A nanobody against a bacterial DUF2470 protein

Let's begin with the surface the nanobody covered. Our target was a bacterial DUF2470 domain-containing protein, and the site ran along a helix bearing both charged and hydrophobic side chains, taking in the preceding loop and a patch from later in the chain. Every structure and outcome here came from computational prediction rather than measurement, and real binding may differ.

Here is the target: MAAYERLTAMNGEEAVRLAASYLKERIPLEVVAEDDHSVTLSGGDGTVTISAHSHGMETAVSVTTDQLRTSRIDIEAQHYLNQLPYQPGDKQRR

And here is the starting nanobody: DVQLQESGGGLVQAGGSLRLSCAASGSILKLDMVGWWRQAPGKEREFVARIVSNDYITLADSVKGRFTISIDSAENTLALQMNRLKPEDTAVYYCFALRDGQYWGQGTQVTVSS

Predicted structure:
């Protein structure tokens, strides 16, 4: 089981909605659980859960999978996280 | 690669309205997020409004009730309707898109006179 986290200026509902759209477009996945601040997607390639929670003035987005870090689902989850905007002024981590 | 071009900026009196448009080189509906940021002289760029996955809209608190963001799929444009403009809204307004990377337009100047 692998886990990843990023901070973003997006609110939690936006981040979770983006994650579902991003991953479903790239991997055959179905929504198997969701609420206001989390979504779980599952398919033949594995299972991924995206959750968001307040972290001061920002949102922490956490992703967990039942796969190895080299799996397709883990790679795409990391790509999703790396694209999240950070306010103010579009600051990005190196 | 996504190319973005803003239009509709200009000079307007306080209390007035202005409509910005942003044209995208590819289908705007294929973008993961589209939105508007602005930058006033001497300030950091700040968020104004965005649409995630073509239907989840978020507006900055400072513009709620005054600004409306929308996609015109037929024209393949993103619009920002700005009403009850204030001098504090004076800035360069940038169109933004997210799709396997971040893309910015060149900006359009909005000036609100008192």
């Amino acid at each position: 089981m692998a886990a990843y986290e990023r901070l973003t200026a997006m609110n939690g509902e936006e981040a979770v909605r983006l994650a579902a759209s991003y991953l479903k477009e790239r991997i055959p996945l179905e929504v198997v659980a969701e609420d206001d601040h989390s979504v779980t997607l599952s398919g033949g390639d594995g299972t991924v859960t995206i959750s968001a929670h307040s972290h001061g003035m920002e949102t922490a987005v956490s992703v967990t999978t039942d796969q190895l870090r080299t799996s397709r689902i883990d790679i795409e989850a990391q790509h999703y996280l790396n694209q999240l905007p950070y306010q103010p002024g579009d600051k990005q981590r190196r | 690669d996504v190319q973005l071009q803003e239009s509709g900026g200009g000079l307007v009196q306080a209390g007035g309205s202005l409509r910005l448009s942003c044209a995208a080189s590819g289908s705007i509906l294929k973008l993961d997020m589209v939105g508007w940021w602005r930058q006033a002289p001497g300030k950091e760029r700040e968020f104004v409004a965005r649409i995630v996955s073509n239907d989840y809209i978020t507006l900055a608190d400072s513009v709620k009730g005054r600004f409306t963001i929308s996609i015109d799929s037929a024209e393949n444009t993103l619009a920002l309707q700005m009403n009850r403009l204030k001098p504090e809204d004076t800035a360069v307004y940038y169109c933004f898109a997210l799709r396997d990377g971040q893309y910015w337009g060149q900006g359009t100047q909005v000036t609100v006179s008192s």

Numbering runs sequentially along each chain, with no antibody scheme. The nanobody's CDR2 lay against the target's Met10, Glu13, Glu14, Arg17 and Leu18. CDR1 touched Met10 and Leu18, while CDR3 reached Glu25, Arg26 and Gln83. Each trial mutated the nanobody's best sequence so far, which I'll call the parent sequence.

The first trial changed arginine 99 to phenylalanine in CDR3. The arginine had formed a salt bridge with the target's Glu25, close to the like charge of Arg26. Looking at this mutation, the predicted binding verdict was unfavorable, so it was dropped. The variant had no reliable placement on the target. Losing the bridge may have mattered in this starting design, but no contacts were available to confirm it.

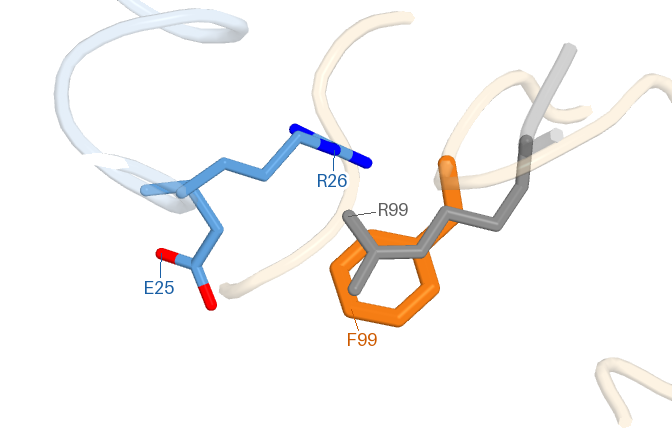
Arginine 99 to phenylalanine near the target's Glu25 and Arg26, with the old side chain gray, the new one orange and target residues blue. Dashes in these pictures mark polar contacts in a single prediction; a bond that most other predictions lack is treated as absent in the text.

Trial two changed valine 52 to isoleucine and serine 53 to aspartate, both in CDR2. The valine had rested on the target's Glu14 and Leu18, while the serine only grazed Arg17, Leu18 and Ser21. Benchmarked against the parent sequence, the variant ranked higher for predicted binding and replaced it. Ile52 additionally reached the target's Met10 and Arg17, and Asp53 hydrogen bonded to Ser21. Elsewhere, the nanobody's Asp32 moved from Leu18 to Ser21 and Tyr22, its Met33 picked up Leu18, and its Arg99 lost the Glu25 bridge. Fuller packing and new hydrogen bonds plausibly helped, though neither mutation can take the credit alone.

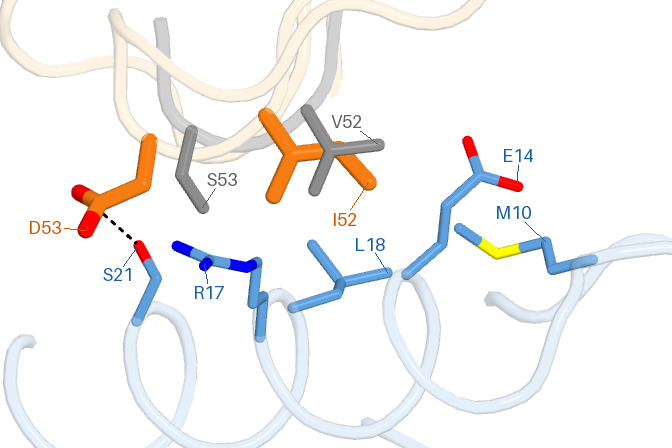
Valine 52 to isoleucine and serine 53 to aspartate, with the target's Met10, Glu14, Arg17, Leu18 and Ser21.

Next came arginine 50 to asparagine with threonine 58 to lysine. Both original residues had held the target's Glu14, the arginine by a salt bridge and the threonine by a hydrogen bond, and the arginine also lay against Met10. The pair greatly weakened predicted binding and was discarded. No dependable pose emerged. Perhaps a flexible lysine could not replace two well-placed partners for that glutamate.

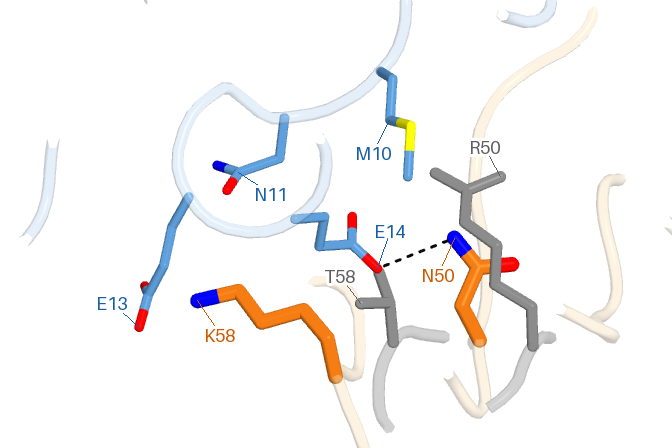
Arginine 50 to asparagine and threonine 58 to lysine, near the target's Met10 and Glu14.

Trial four combined aspartate 55 to glycine with arginine 99 to tyrosine. In this parent sequence, the aspartate just brushed the target's Arg17, and the arginine had a backbone hydrogen bond with Arg26. With these mutations, the nanobody was expected to bind far less avidly, and neither was kept. Its position was uncertain, and those modest contacts don't explain so large a drop.

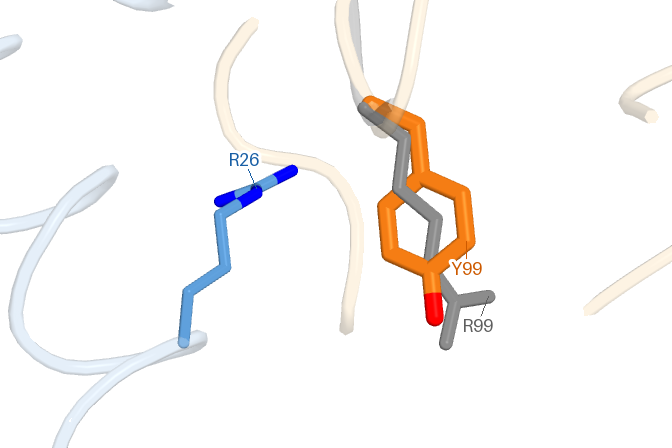
Arginine 99 to tyrosine, laid onto the parent sequence's pose beside the target's Arg26.

Trial five changed aspartate 53 to asparagine and arginine 99 to tryptophan. The old residues had hydrogen bonded to the target's Ser21 and Arg26, respectively. Predicted binding afterward was, tentatively, unchanged, and the parent sequence stayed. Asn53 preserved the Ser21 bond, while Trp99 kept the backbone bond and lay against Glu25 and Arg26. Apparently neither charge was essential in this combination, and an aromatic ring at 99 could be accommodated.

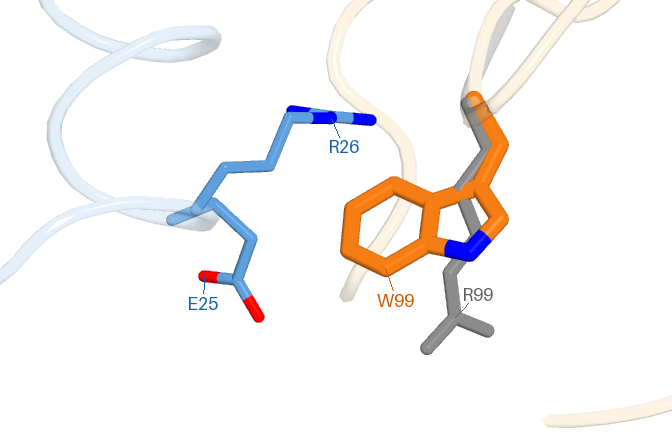
Arginine 99 to tryptophan, with the target's Glu25 and Arg26.

In trial six, the mutations were isoleucine 52 to leucine and aspartate 55 to tyrosine. The isoleucine had nestled among the target's Met10, Glu14, Arg17 and Leu18, with the aspartate at the fringe of Arg17. The computed verdict on binding was strongly unfavorable, and both were set aside. There was no trustworthy pose. Leucine's different branching or tyrosine's bulk could have disturbed the fit.

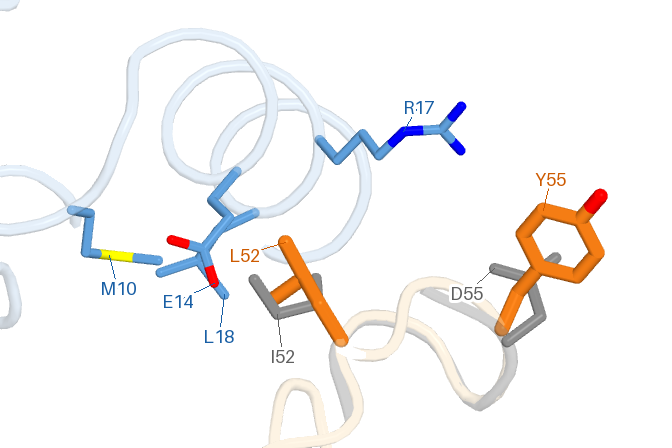
Isoleucine 52 to leucine and aspartate 55 to tyrosine, overlaid on the parent sequence's pose with the target's Met10, Glu14, Arg17 and Leu18.

Trial seven changed glutamine 102 to proline in CDR3. The glutamine had hydrogen bonded to the backbone of the target's Gln83. Against the parent sequence, this variant ranked far lower for predicted binding and went no further. It could not be placed with confidence. Proline cannot supply that bond and restricts the backbone, either of which may have been costly in this particular sequence.

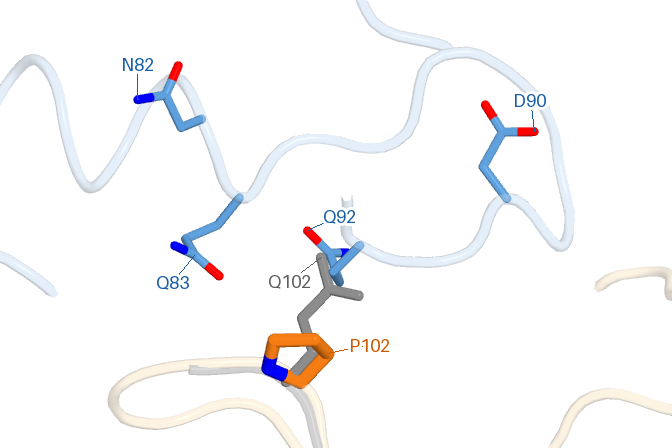
Glutamine 102 to proline, near the target's Asn82, Gln83, Asp90 and Gln92.

Trial eight took isoleucine 52 to tryptophan, at the position surrounded by the target's Met10, Glu14, Arg17 and Leu18. This mutation sharply weakened modelled binding, so isoleucine stayed. No convincing pose was found. A space that suited valine and isoleucine was probably too tight for a double ring.

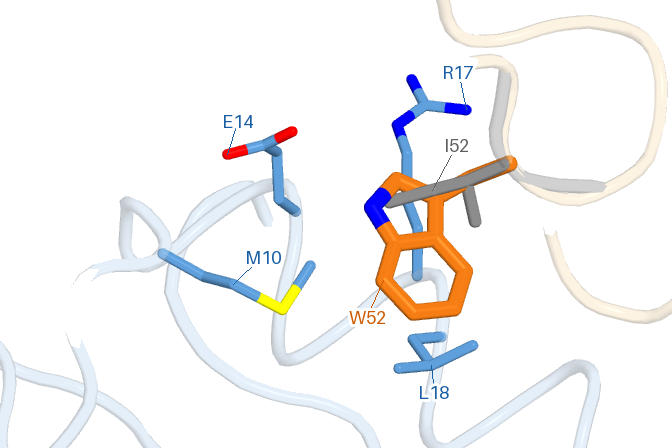
Isoleucine 52 to tryptophan, superimposed on the parent sequence's pose with the target's Met10, Glu14, Arg17 and Leu18.

Trial nine paired aspartate 32 to serine in CDR1 with leucine 98 to asparagine in CDR3. The aspartate had hydrogen bonded to the target's Ser21, touched Tyr22 and formed a salt bridge with Arg26. The leucine had leaned on Leu18 and Gln83. The variant was predicted to bind much less avidly and was rejected. Its placement was unreliable. Serine may have been too short, or asparagine too polar beside the target's leucine.

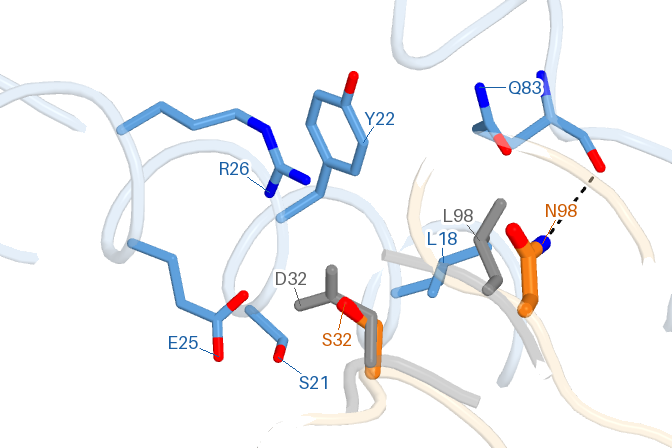
Aspartate 32 to serine and leucine 98 to asparagine, with the target's Leu18, Ser21, Tyr22, Arg26 and Gln83.

Trial ten changed aspartate 32 to leucine and tyrosine 56 to arginine. The aspartate had engaged the target's Ser21, Tyr22 and Arg26, while the tyrosine hydrogen bonded to Glu13 and lay across Glu13, Glu14 and Arg17. Predicted binding came out greatly reduced, and the parent sequence stood. No pose was secure. Leucine's side chain cannot hydrogen bond, and the new arginine may have been repelled by Arg17, so either could have contributed.

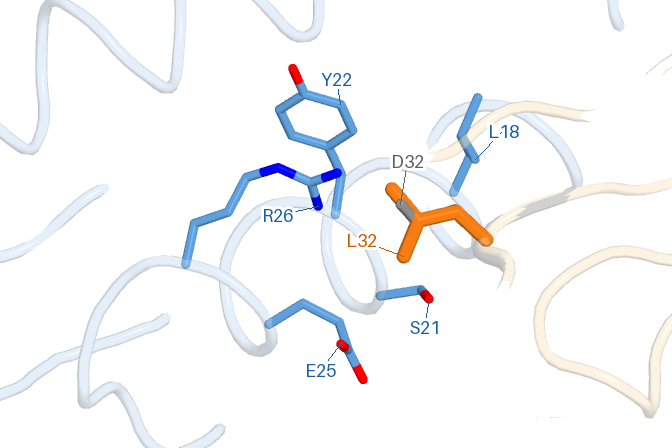
Aspartate 32 to leucine, set onto the parent sequence's pose near the target's Ser21, Tyr22, Glu25 and Arg26.

Trial eleven changed glycine 101 to leucine, where CDR3 only skimmed the target's Gln83. Here the predicted binding verdict was neutral, and glycine was retained. Leucine made just as little contact, which suggests there was room for a side chain but little for it to grip.

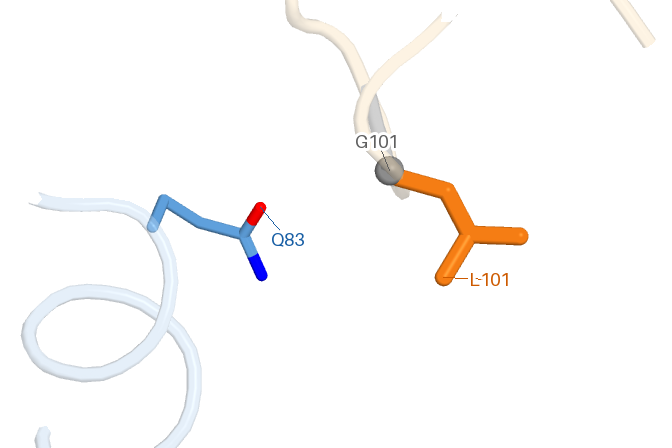
Glycine 101 to leucine, beside the target's Gln83.

Trial twelve combined aspartate 32 to histidine with glutamine 102 to proline. Recall that the aspartate met the target's Ser21, Tyr22 and Arg26, and the glutamine bonded to the Gln83 backbone. Compared with the parent sequence, the variant ranked higher for predicted binding, and both mutations were carried forward. His32 hydrogen bonded to the backbone and side chain of Ser21 and to Glu25 and Arg26, while packing against Ser21, Tyr22 and Glu25. Pro102 hardly met Gln83, and the nanobody's Asp100 gained a backbone hydrogen bond with Tyr22. Since proline alone had fared badly, histidine likely made the difference, its ring able to donate and accept hydrogen bonds as well as pack. Whether proline helped alongside it remained unknown.

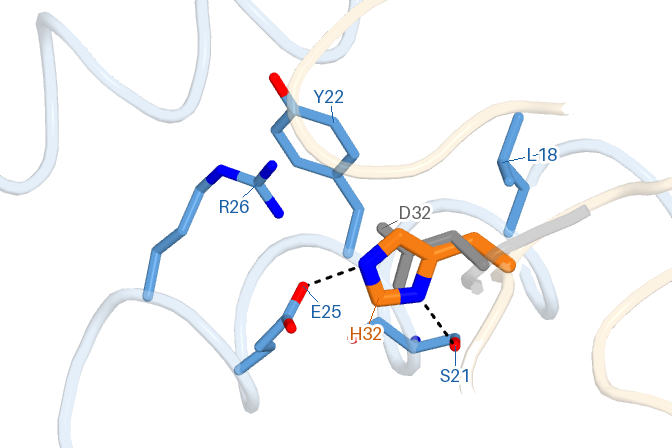
Aspartate 32 to histidine, with the target's Ser21, Tyr22, Glu25 and Arg26.

Trial thirteen changed histidine 32 to leucine and aspartate 100 to glycine, the two residues whose new bonds I just described. Together they severely weakened predicted binding and were abandoned. No credible pose remained. Leucine could not reproduce histidine's polar network, and glycine may have loosened CDR3, but their effects can't be separated.

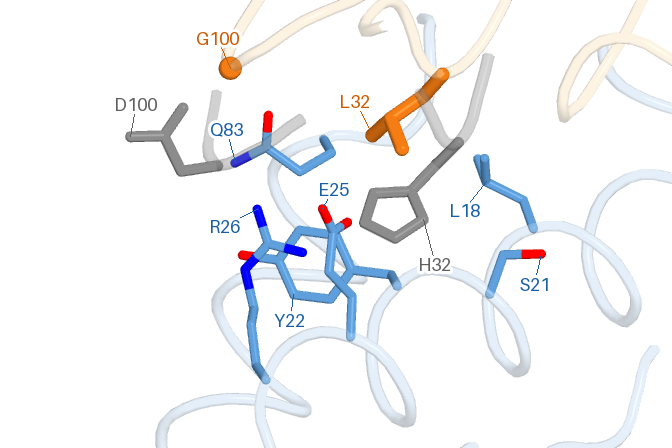
Histidine 32 to leucine and aspartate 100 to glycine, near the target's Ser21, Tyr22, Glu25 and Arg26.

Trial fourteen took tyrosine 56 to leucine. The tyrosine had covered the target's Glu13, Glu14 and Arg17 and hydrogen bonded to Glu13. By the prediction, the nanobody might well bind just as before, so the parent sequence was kept. Leucine covered the same residues without the bond. Packing against the carbon stretches of those charged side chains seemed to matter more than the hydroxyl.

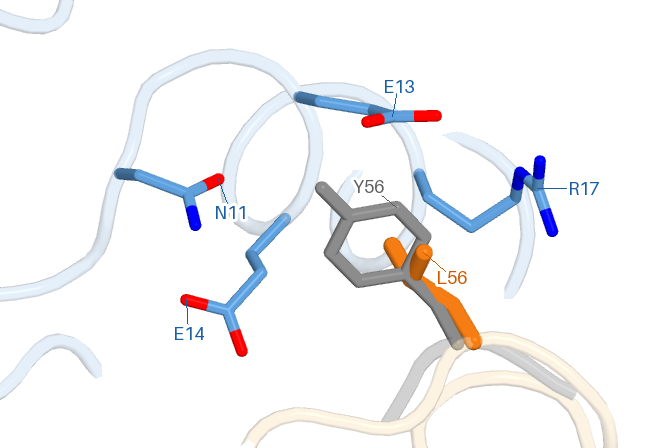
Tyrosine 56 to leucine, with the target's Glu13, Glu14 and Arg17.

Trial fifteen changed aspartate 55 to glutamate and aspartate 100 to isoleucine. By now Asp55 had a salt bridge with the target's Arg17, and Asp100 had its backbone bond with Tyr22. Modelled binding afterward was much reduced, and neither mutation was adopted. The pose was doubtful. Glutamate kept the charge, so its extra length, or a branched side chain reshaping CDR3, may have been responsible.

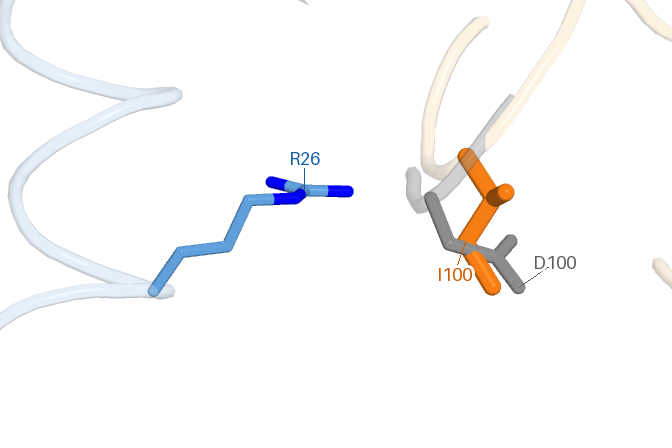
Aspartate 100 to isoleucine, near the target's Arg26.

Trial sixteen changed isoleucine 52 to aspartate and aspartate 100 to tyrosine. The isoleucine had sat against the target's Glu14, Arg17 and Leu18, and the aspartate was bonded to Tyr22. The predicted verdict was heavily unfavorable for binding, and the pair was dropped. No firm placement resulted. Burying a negative charge beside Glu14 and Leu18 would likely be costly, though the tyrosine may share the blame.

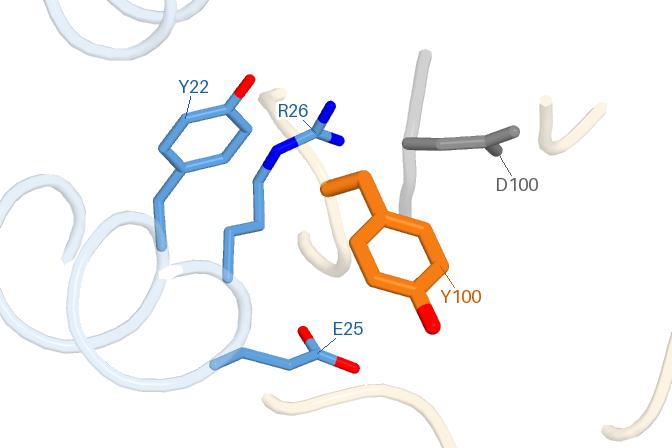
Aspartate 100 to tyrosine, near the target's Tyr22, Glu25 and Arg26.

Trial seventeen changed glycine 101 to threonine, at that glancing contact with the target's Gln83. Set against the parent sequence, it ranked higher for predicted binding and took its place. Threonine still scarcely touched Gln83, so contacts don't explain the gain. It may have steadied the loop in a way that leucine, tried in an earlier parent sequence, had not.

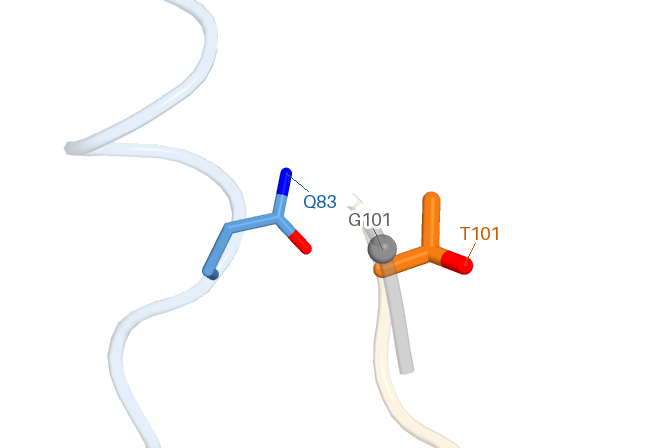
Glycine 101 to threonine, beside the target's Gln83.

Trial eighteen changed tyrosine 56 to arginine on its own, where the ring lay over the target's Glu13, Glu14 and Arg17. The mutation greatly weakened predicted binding and was not kept. There was no confident placement. Since leucine had been tolerated, the likely trouble was a positive charge next to Arg17, despite the nearby glutamates. This mutation might also have sufficed to sink trial ten.

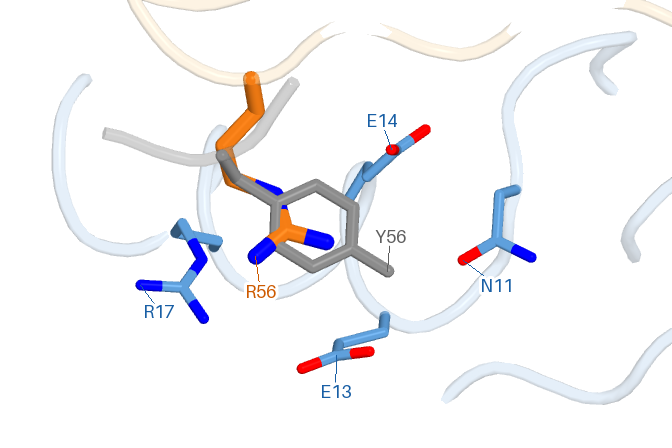
Tyrosine 56 to arginine, with the target's Glu13, Glu14 and Arg17.

The best design, then, came from trial seventeen and carried His32, Ile52, Asp53, Thr101 and Pro102. It ranked far above the start for predicted binding, with moderate confidence in its interface.

Here is its sequence: DVQLQESGGGLVQAGGSLRLSCAASGSILKLHMVGWWRQAPGKEREFVARIIDNDYITLADSVKGRFTISIDSAENTLALQMNRLKPEDTAVYYCFALRDTPYWGQGTQVTVSS

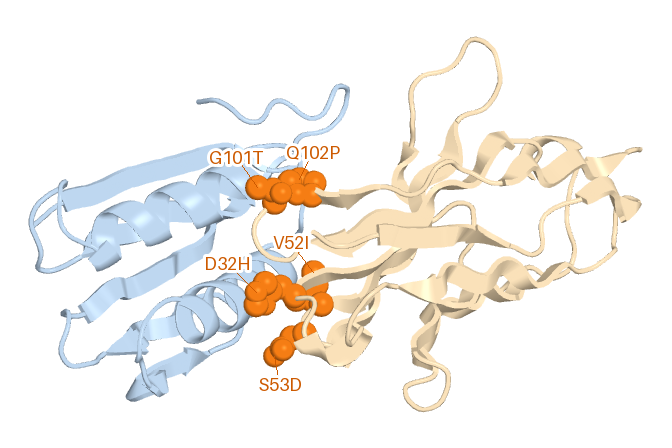
The whole final complex, with the target pale blue, the nanobody pale orange and side chains that differ from the start as orange spheres.

So what did this target want? The predictions favored a compact hydrophobic residue at nanobody position 52 against the target's Leu18, with Met33 and Leu98 packing alongside. They favored histidine at 32, facing the target's Ser21, Tyr22 and Glu25, and a small hydrogen bonding residue at 53 for Ser21. Position 56 accepted tyrosine or leucine, and threonine suited 101.

The best model also kept the nanobody's Arg50 and Thr58 on Glu14, Asp55 on Arg17, and Asp100 on Tyr22. These look worth preserving, although they were only ever mutated in pairs. Its Arg99 again bridged to Glu25, though that bridge came and went along the way.

The predictions argued against tryptophan at 52 and arginine at 56, and less directly against aspartate at 52 and leucine at 32. They gave no support to phenylalanine at 99, or to proline at 102 without histidine at 32. Overall, they favored snug, uncharged packing along the helix, bordered by well-placed polar partners.